# An antibody interface with a DUF1320 protein, swap by swap

The target was a DUF1320 domain-containing protein from Betaproteobacteria. Its binding site combined helices rich in charged side chains with a loop carrying exposed hydrophobic ones.

Target sequence: MLYATRQDMIDTFGEEEIIRLTDSNAEPGVINDVPLNAALSRASVEIDGYVASRYPKPFDPVPTILVGIACDLARYRLCGAGGRLVTDEMRDRHKDAIGLLKMIARGEVKLGADPTGMVVEPRNSVQFKPGTSRLGDALRDYP

The binder was an antibody Fv, the variable domains of a heavy chain (HC) and a light chain (LC), numbered here sequentially along each chain.

Starting sequences: VH: QVQLVQSGAEVKKPGASVKVSCKAFGYTFTDSFIHWVRQAPGQGLEWVGWIDPYYGETNYAQKFQGRVTMTRDTSISTAYMELSRLRSDDTAVYYCARLSFTRSDNDIWGQGTMVTVSS VL: DIQMTQSPSSVSASVGDRVTIACRASESISDYLNWYQQRPGKAPQLLIYAASSLQSGVPSRFSGSGSGTDFTLTINSLQPEDFATYYCQQGYRLPLTFGGGTKLEIK

In silico complex, binder last:
Amino acid sequence: MLYATRQDMIDTFGEEEIIRLTDSNAEPGVINDVPLNAALSRASVEIDGYVASRYPKPFDPVPTILVGIACDLARYRLCGAGGRLVTDEMRDRHKDAIGLLKMIARGEVKLGADPTGMVVEPRNSVQFKPGTSRLGDALRDYP
Amino acid sequence: QVQLVQSGAEVKKPGASVKVSCKAFGYTFTDSFIHWVRQAPGQGLEWVGWIDPYYGETNYAQKFQGRVTMTRDTSISTAYMELSRLRSDDTAVYYCARLSFTRSDNDIWGQGTMVTVSS
Amino acid sequence: DIQMTQSPSSVSASVGDRVTIACRASESISDYLNWYQQRPGKAPQLLIYAASSLQSGVPSRFSGSGSGTDFTLTINSLQPEDFATYYCQQGYRLPLTFGGGTKLEIK
Repeated sequence: MLYATRQDMIDTFGEEEIIRLTDSNAEPGVINDVPLNAALSRASVEIDGYVASRYPKPFDPVPTILVGIACDLARYRLCGAGGRLVTDEMRDRHKDAIGLLKMIARGEVKLGADPTGMVVEPRNSVQFKPGTSRLGDALRDYP
Repeated sequence: QVQLVQSGAEVKKPGASVKVSCKAFGYTFTDSFIHWVRQAPGQGLEWVGWIDPYYGETNYAQKFQGRVTMTRDTSISTAYMELSRLRSDDTAVYYCARLSFTRSDNDIWGQGTMVTVSS
Repeated sequence: DIQMTQSPSSVSASVGDRVTIACRASESISDYLNWYQQRPGKAPQLLIYAASSLQSGVPSRFSGSGSGTDFTLTINSLQPEDFATYYCQQGYRLPLTFGGGTKLEIK
């Protein structure tokens, strides 16, 4: 499943940035959906690698925190593998996204009550306290 | 006080390898990418590649792919560039740098390392 | 690779003069253009980033303009320390590429 969409990337980073991250010499100034969709798919596989043991069922709907994580992972992949300049901000957000995924995998952050849909409860999970982790930095990136 | 300090000049024969070091001071080494840029005598600047010191990931210009290896040792805040199968046209000053592409204080260059390749 | 073409390759000027240096990219790079100053025997130093933004500590007599493919560095009222070589550099696409340089000499 894809955790984030093309529109999520545009909403998160702006259309001009997605053009810069994906355009080709043959079609400059236009979003190239081939590398964009590849990066989003790889981000989804990476997320599943962290969360699948605690959350074996597909999410419905996708938790907002995972959408933000997928966007940051995909942007980073577009830079390095896509031959675009990586900034310190992009690497820092990727680092924070991986950190959040590790916390979710360990049960330190729960993807519990979803404001729009189904409750997903991992077995033997530990309740995470707000304000005691690096999660605060990642939460600044969510609408 | 923030600075990048490189190893000393090297003289090599064609076919040899060289390894240049770049030690970071005054900032958290893993926070910023390290780029390598070279300049042949009397010539312009040429980008060689970068390393992300946090993840150890690299990207090399195609011209150097297969001959350059960039590594780092985070315990001593040091980046390395190794260039193999040296040719006379590899004679250059090699710089390590933190390059700024946003409004920041991040643009810091090492002093340069002269690598001379001669028979 | 994105080619960066600088002109002129050299310029002679006097203290107090205004100098303009041009840089052209072979394809659009938006505003992903840096300007560097390199004094003899020294590493390059950033002057301008994002085409027009002054790096911290750079005198206001330096200014940058342009977007897309055509960019300009302007130095107003040249000072003795401004006689150096200037490079543009694009950051839009890897590999990072530099212009050929413009040597600014005392007339």

All structures and outcomes came from computational prediction, not measurement, and real binding may differ. Each variant was built on the best design so far, called the working design.

## Around the target's loop

The first swap was LC arginine 93 to threonine. The arginine formed a salt bridge with target Asp23 and a hydrogen bond with Asn25, though it also sat near the like-charged Arg84. The predicted effect was reduced target engagement, and the swap was dropped. The variant could not be placed reliably, perhaps because a short, neutral side chain removed an anchor that mattered in the starting pose.

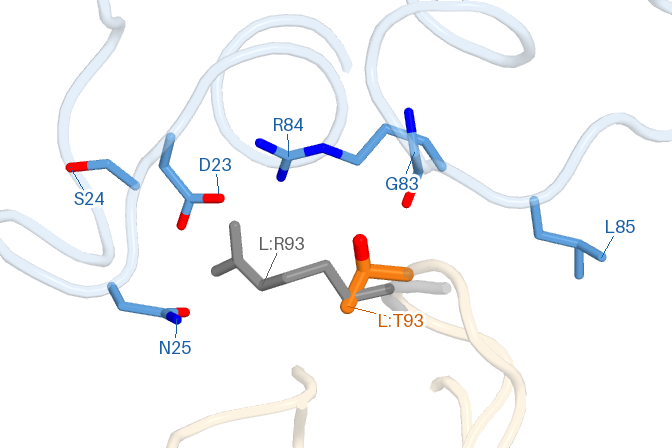
LC arginine 93 to threonine, overlaid near target Asp23, Asn25 and Arg84, with the old side chain gray, the new one orange and target residues blue. The close-ups each come from a single predicted structure, whose polar contacts are dashed; the text counts only contacts that most of the models share.

Next came HC tryptophan 50 to threonine, replacing a large ring that only grazed target Gly80 and Val86. In this variant, predicted recognition was greatly improved, and it became the working design. HC Thr50 made no lasting target contact, but the pose shifted. HC Phe33 left target Arg91 and gained Gly80, while LC Tyr92 gained a backbone hydrogen bond to target Arg20. Removing bulk probably let the surfaces settle together.

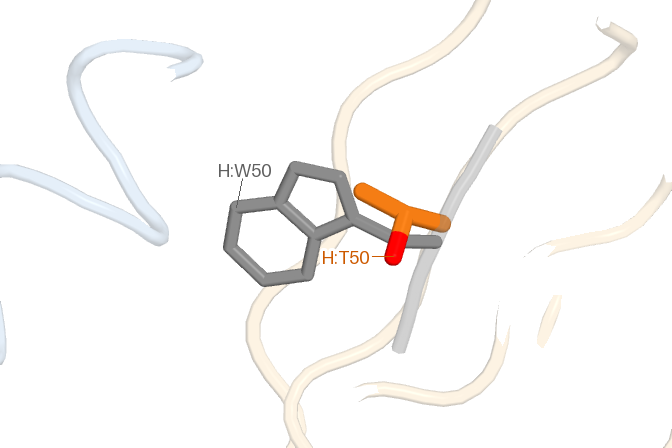
HC tryptophan 50 to threonine in overlay, with no target residue near enough to draw.

## The HC loops against the helices

One variant combined HC aspartate 31 to tyrosine, phenylalanine 33 to isoleucine and arginine 103 to proline. Asp31 paired with target Lys95, Phe33 lay against target Tyr76, Gly80 and Val86, and Arg103 engaged target Asp88 and Asp92. Against the working design, the combination was predicted to lose heavily on binding and was discarded. No dependable pose emerged. Lost charge pairs, lost aromatic packing or proline's backbone constraint could each have contributed.

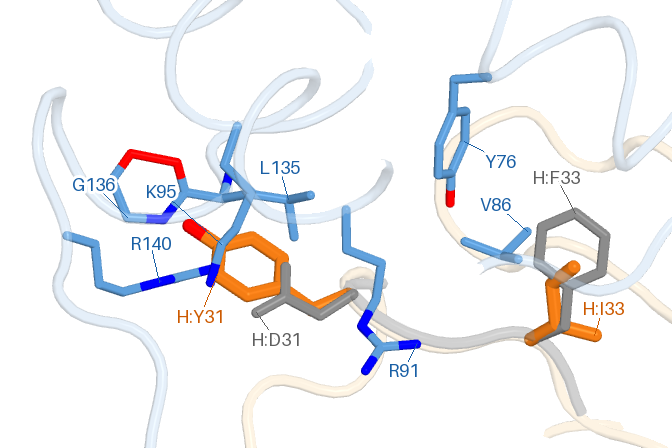
HC aspartate 31 to tyrosine and phenylalanine 33 to isoleucine, overlaid near target Tyr76, Val86, Arg91 and Lys95.

HC aspartate 31 to asparagine then changed only the partner of target Lys95, keeping its size but removing its charge. The swap severely compromised predicted affinity, so Asp31 stayed. Asn31 made a backbone hydrogen bond to target Arg91 in place of the salt bridge, and HC Asp52 stopped packing against target Tyr76. With shape so little changed, the negative charge was probably what mattered.

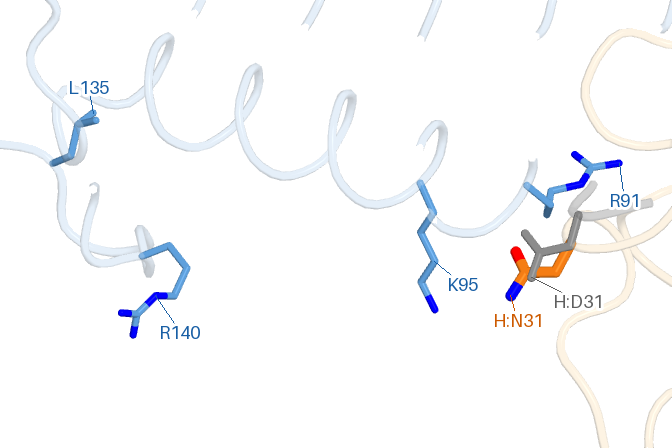
HC aspartate 31 to asparagine beside target Arg91 and Lys95.

HC phenylalanine 33 to tyrosine came with HC tyrosine 54 to phenylalanine. This added a hydroxyl to the ring touching target Tyr76, Gly80 and Val86, and removed one from the ring touching His94 and Ile98. The modelled effect was improved engagement, and both swaps were kept.

HC Tyr33 now rested on Val86 alone, while HC Phe54 retained His94 and Ile98. The LC lost contacts with target Arg20, Asp23 and Arg84, so the LC Arg93 salt bridge was apparently dispensable by then. A less polar ring may have suited Ile98, although neither swap was tested alone.

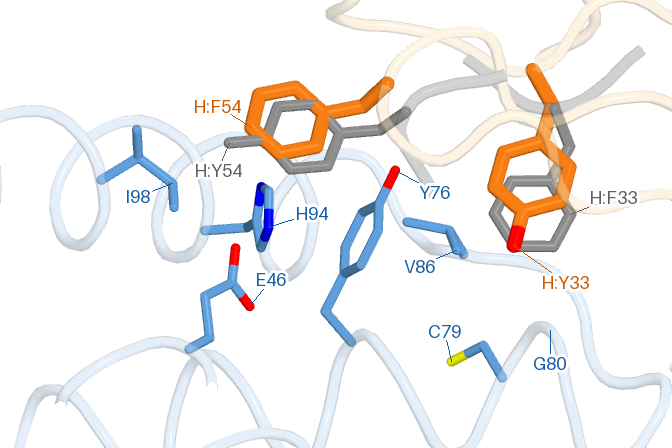
HC phenylalanine 33 to tyrosine and tyrosine 54 to phenylalanine, with target Tyr76, Val86, His94 and Ile98.

## Target Asp88 and the neighbouring helical face

HC asparagine 106 to tyrosine replaced a compact hydrogen-bond partner of target Asp88. Predicted recognition was far poorer than in the working design, which was left unchanged. Tyr106 found no stable contact and the pose moved, separating HC Ser100 from its hydrogen bond with Asp88 and HC Asp52 from target Tyr76. The ring was probably too bulky for this position.

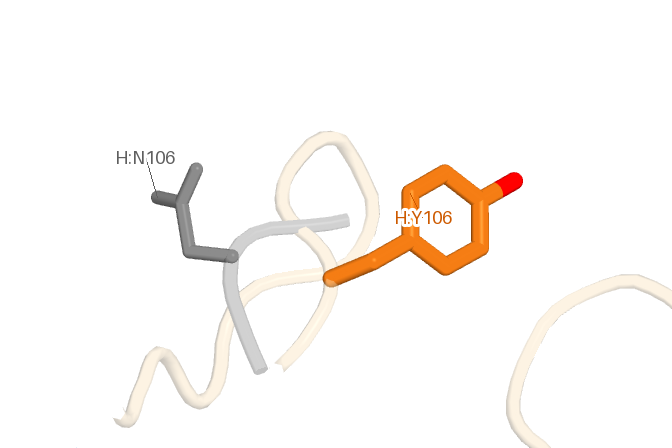
HC asparagine 106 to tyrosine in overlay, with no target residue within drawing range.

The next variant joined HC phenylalanine 54 to tyrosine, asparagine 59 to arginine and serine 100 to tryptophan. On the target, the phenylalanine touched His94 and Ile98, the asparagine skimmed Gly80 and Gly83, and the serine hydrogen-bonded to Asp88. The trio was expected to lose on binding by a wide margin and was set aside.

HC Tyr54 lost Ile98, and HC Arg59 merely brushed the stretch from Gly80 to Gly83. HC Trp100 traded the hydrogen bond for packing against target Asp88 and Arg91, while HC Arg103 lost its salt bridge to target Asp92. Disturbed polar contacts may have outweighed the added packing.

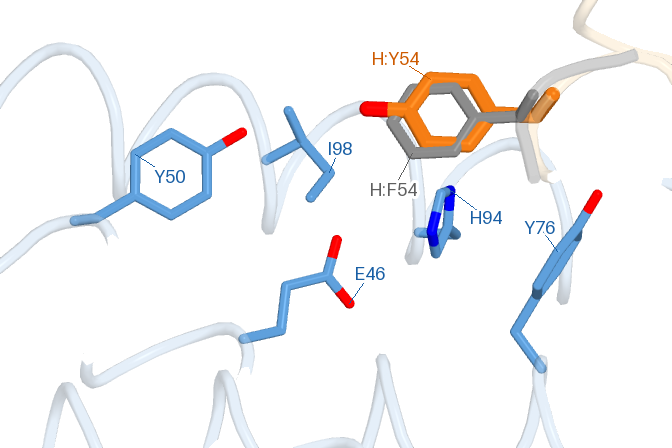
HC phenylalanine 54 to tyrosine near target Tyr50, His94 and Ile98.

HC tyrosine 33 to asparagine and glutamate 57 to aspartate shortened the side chains that met target Val86 and Arg77, respectively. Together they lowered computed affinity, and neither was kept. Asn33 scarcely reached Val86, while Asp57 paired with target Arg42 instead. Since a salt bridge survived, lost ring packing seemed the likelier cause.

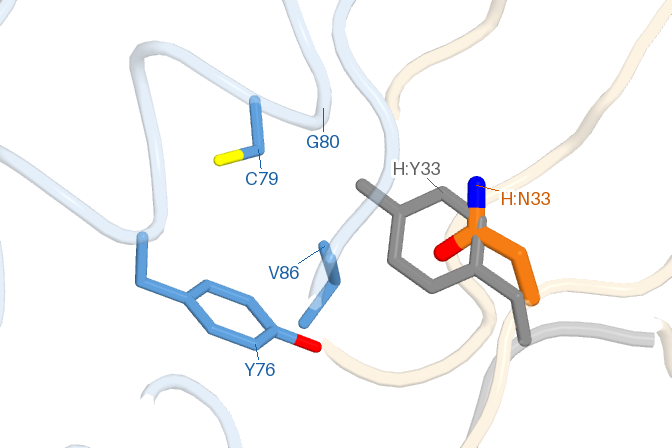
HC tyrosine 33 to asparagine near target Tyr76, Gly80 and Val86.

HC phenylalanine 54 to tyrosine returned alongside HC threonine 102 to glutamate and asparagine 106 to threonine. Phe54 lay against target His94 and Ile98, Thr102 touched target Thr87, and both Thr102 and Asn106 hydrogen-bonded to target Asp88. The predicted effect was sharply reduced engagement, so the working design stood.

HC Tyr54 kept Ile98 but exchanged His94 for a hydrogen bond to target Tyr50. HC Glu102 bonded to the backbone of target Glu89 while bringing negative charge near Asp88, and HC Thr106 had no lasting contact. The loss could not be assigned to any one swap.

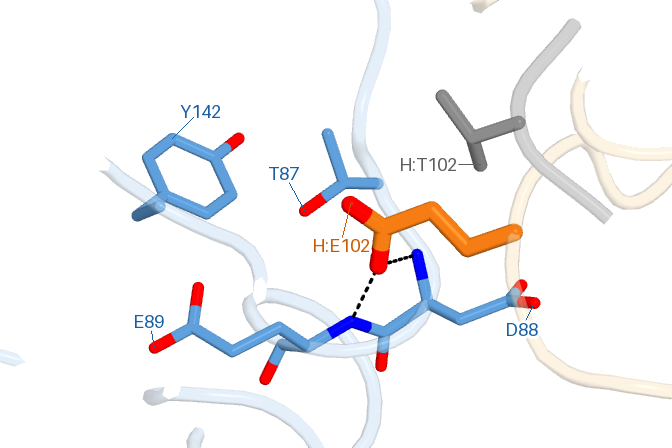
HC threonine 102 to glutamate beside target Thr87, Asp88 and Glu89.

## The patch around target Tyr76

HC aspartate 52 to valine altered a residue that both packed against target Tyr76 and hydrogen-bonded to it. Modelled recognition was poorer, and Asp52 remained. Val52 only grazed target Tyr76 and Gly80. HC Asp31 and Tyr33 picked up backbone-mediated hydrogen bonds with Tyr76, but HC Arg103 lost its packing against target Asp88 and its bridge to Asp92. The aspartate's polar contact may have helped align the wider interface.

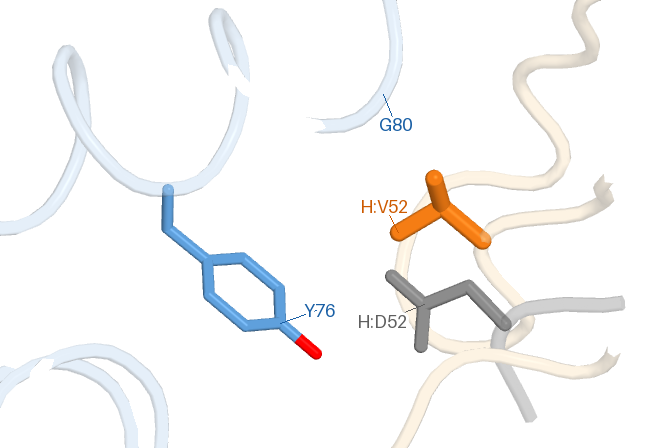
HC aspartate 52 to valine beside target Tyr76 and Gly80.

HC tyrosine 55 to threonine was paired with HC arginine 103 to lysine. The tyrosine nestled among target Glu46, Tyr76, Arg77 and His94, hydrogen-bonding to Glu46 and His94, while the arginine engaged Asp88 and Asp92. The pair was predicted to lose badly on binding and was rejected. The binder adopted a different pose, with HC Thr55 just brushing target Ala38 and HC Lys103 making no consistent contact. Losing the well-connected ring was a plausible cause, though the lysine could have contributed.

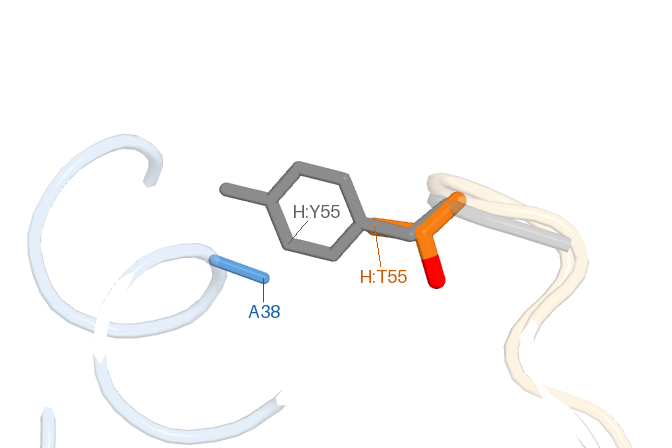
HC tyrosine 55 to threonine, overlaid near target Ala38.

## HC CDR3 and the adjacent LC loops

Another variant combined HC threonine 102 to glutamate, HC asparagine 106 to aspartate and LC tyrosine 32 to arginine. Both original HC residues hydrogen-bonded to target Asp88, and the threonine and tyrosine touched target Thr87. These swaps improved predicted affinity, and all entered the working design.

HC Glu102 packed against Thr87 and Asp88 and hydrogen-bonded to the latter's backbone, while LC Arg32 lightly touched target Leu85. Yet both new acids sat near the negative Asp88, and HC Arg103 lost its backbone hydrogen bond there. The contacts did not readily explain the gain.

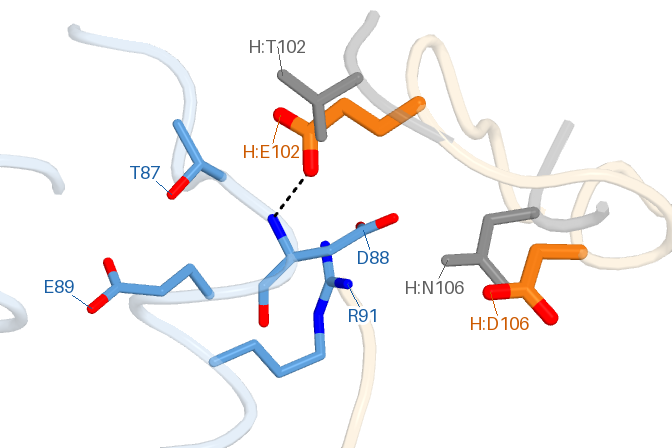
HC threonine 102 to glutamate and asparagine 106 to aspartate, with target Thr87, Asp88, Glu89 and Arg91.

HC arginine 103 to tyrosine was then tried with LC glycine 91 to leucine. The arginine formed salt bridges with target Asp88 and Asp92, and the glycine skimmed target Leu85. The computed effect was a large drop in engagement, and neither swap was adopted. No reliable pose was found, leaving crowding by the leucine or a poor fit of the tyrosine as possibilities.

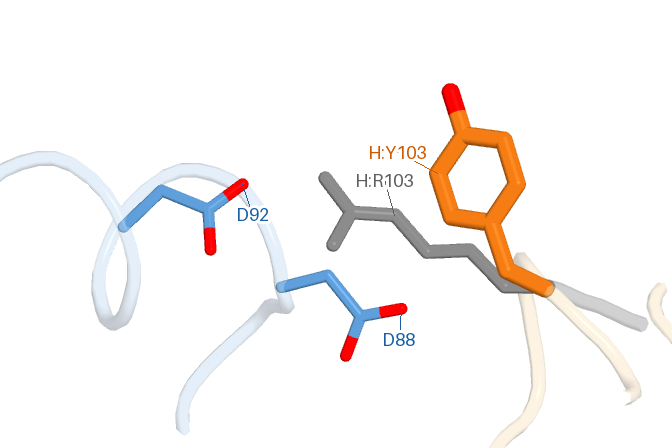
HC arginine 103 to tyrosine, overlaid near target Asp88 and Asp92.

HC glutamate 57 to aspartate, HC arginine 103 to aspartate and LC serine 30 to aspartate came together. The glutamate bridged target Arg42 and Arg77, the arginine bridged target Asp88 and Asp92, and the serine had no regular partner. Predicted recognition was about equal to that of the working design, which was retained.

HC Asp57 kept only Arg77, HC Asp103 sat near the like-charged Asp88, and LC Asp30 stayed unengaged. The contacts did not account for the tie, which cautioned against treating every salt bridge as essential.

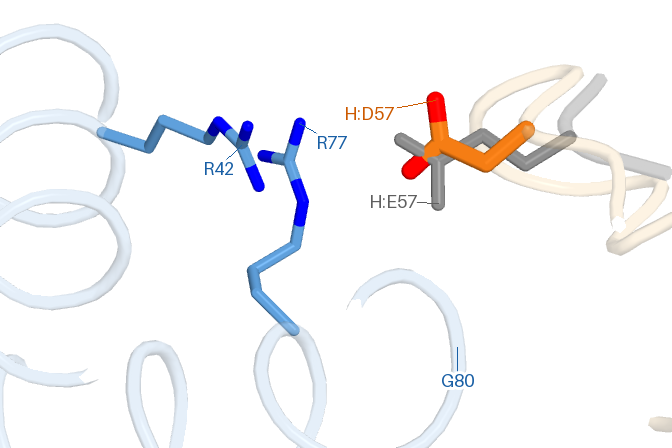
HC glutamate 57 to aspartate near target Arg42, Arg77 and Gly80.

## The whole interface

The best design carried HC Tyr33, Thr50, Phe54, Glu102 and Asp106, plus LC Arg32. It was predicted to bind far better than the starting design, with a confidently modelled interface.

Final sequences: VH: QVQLVQSGAEVKKPGASVKVSCKAFGYTFTDSYIHWVRQAPGQGLEWVGTIDPFYGETNYAQKFQGRVTMTRDTSISTAYMELSRLRSDDTAVYYCARLSFERSDDDIWGQGTMVTVSS VL: DIQMTQSPSSVSASVGDRVTIACRASESISDRLNWYQQRPGKAPQLLIYAASSLQSGVPSRFSGSGSGTDFTLTINSLQPEDFATYYCQQGYRLPLTFGGGTKLEIK

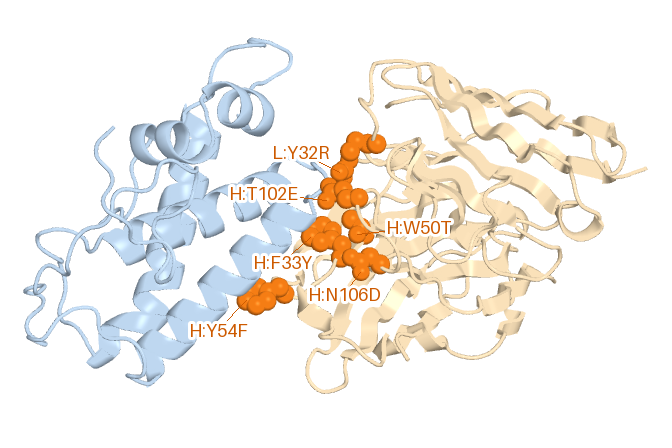
The final complex, with the target pale blue, the binder pale orange and side chains that differ from the start as orange spheres.

Against the target's helices, the predictions favored a mix of acids and aromatic rings. HC Asp31 faced target Lys95, HC Asp52 met Tyr76, and an acid at HC 57 faced Arg42 and Arg77. The first two had support from single swaps. Evidence from combined swaps favored HC Phe54 against target His94 and Ile98, and HC Tyr55 between target Glu46 and His94.

Along the target's loop, the favored design set an aromatic ring at HC 33 on Val86 and gathered hydrophobic HC Phe101, LC Leu94 and LC Leu96 around Leu85. Polar HC Ser100, Glu102, Arg103 and Asp106 surrounded target Asp88, where charge matching alone was a poor guide.

Above all, the predictions favored keeping the charge at HC 31 and avoiding bulky rings at HC 50 and 106, where leaving room appeared to help the rest of the interface fit.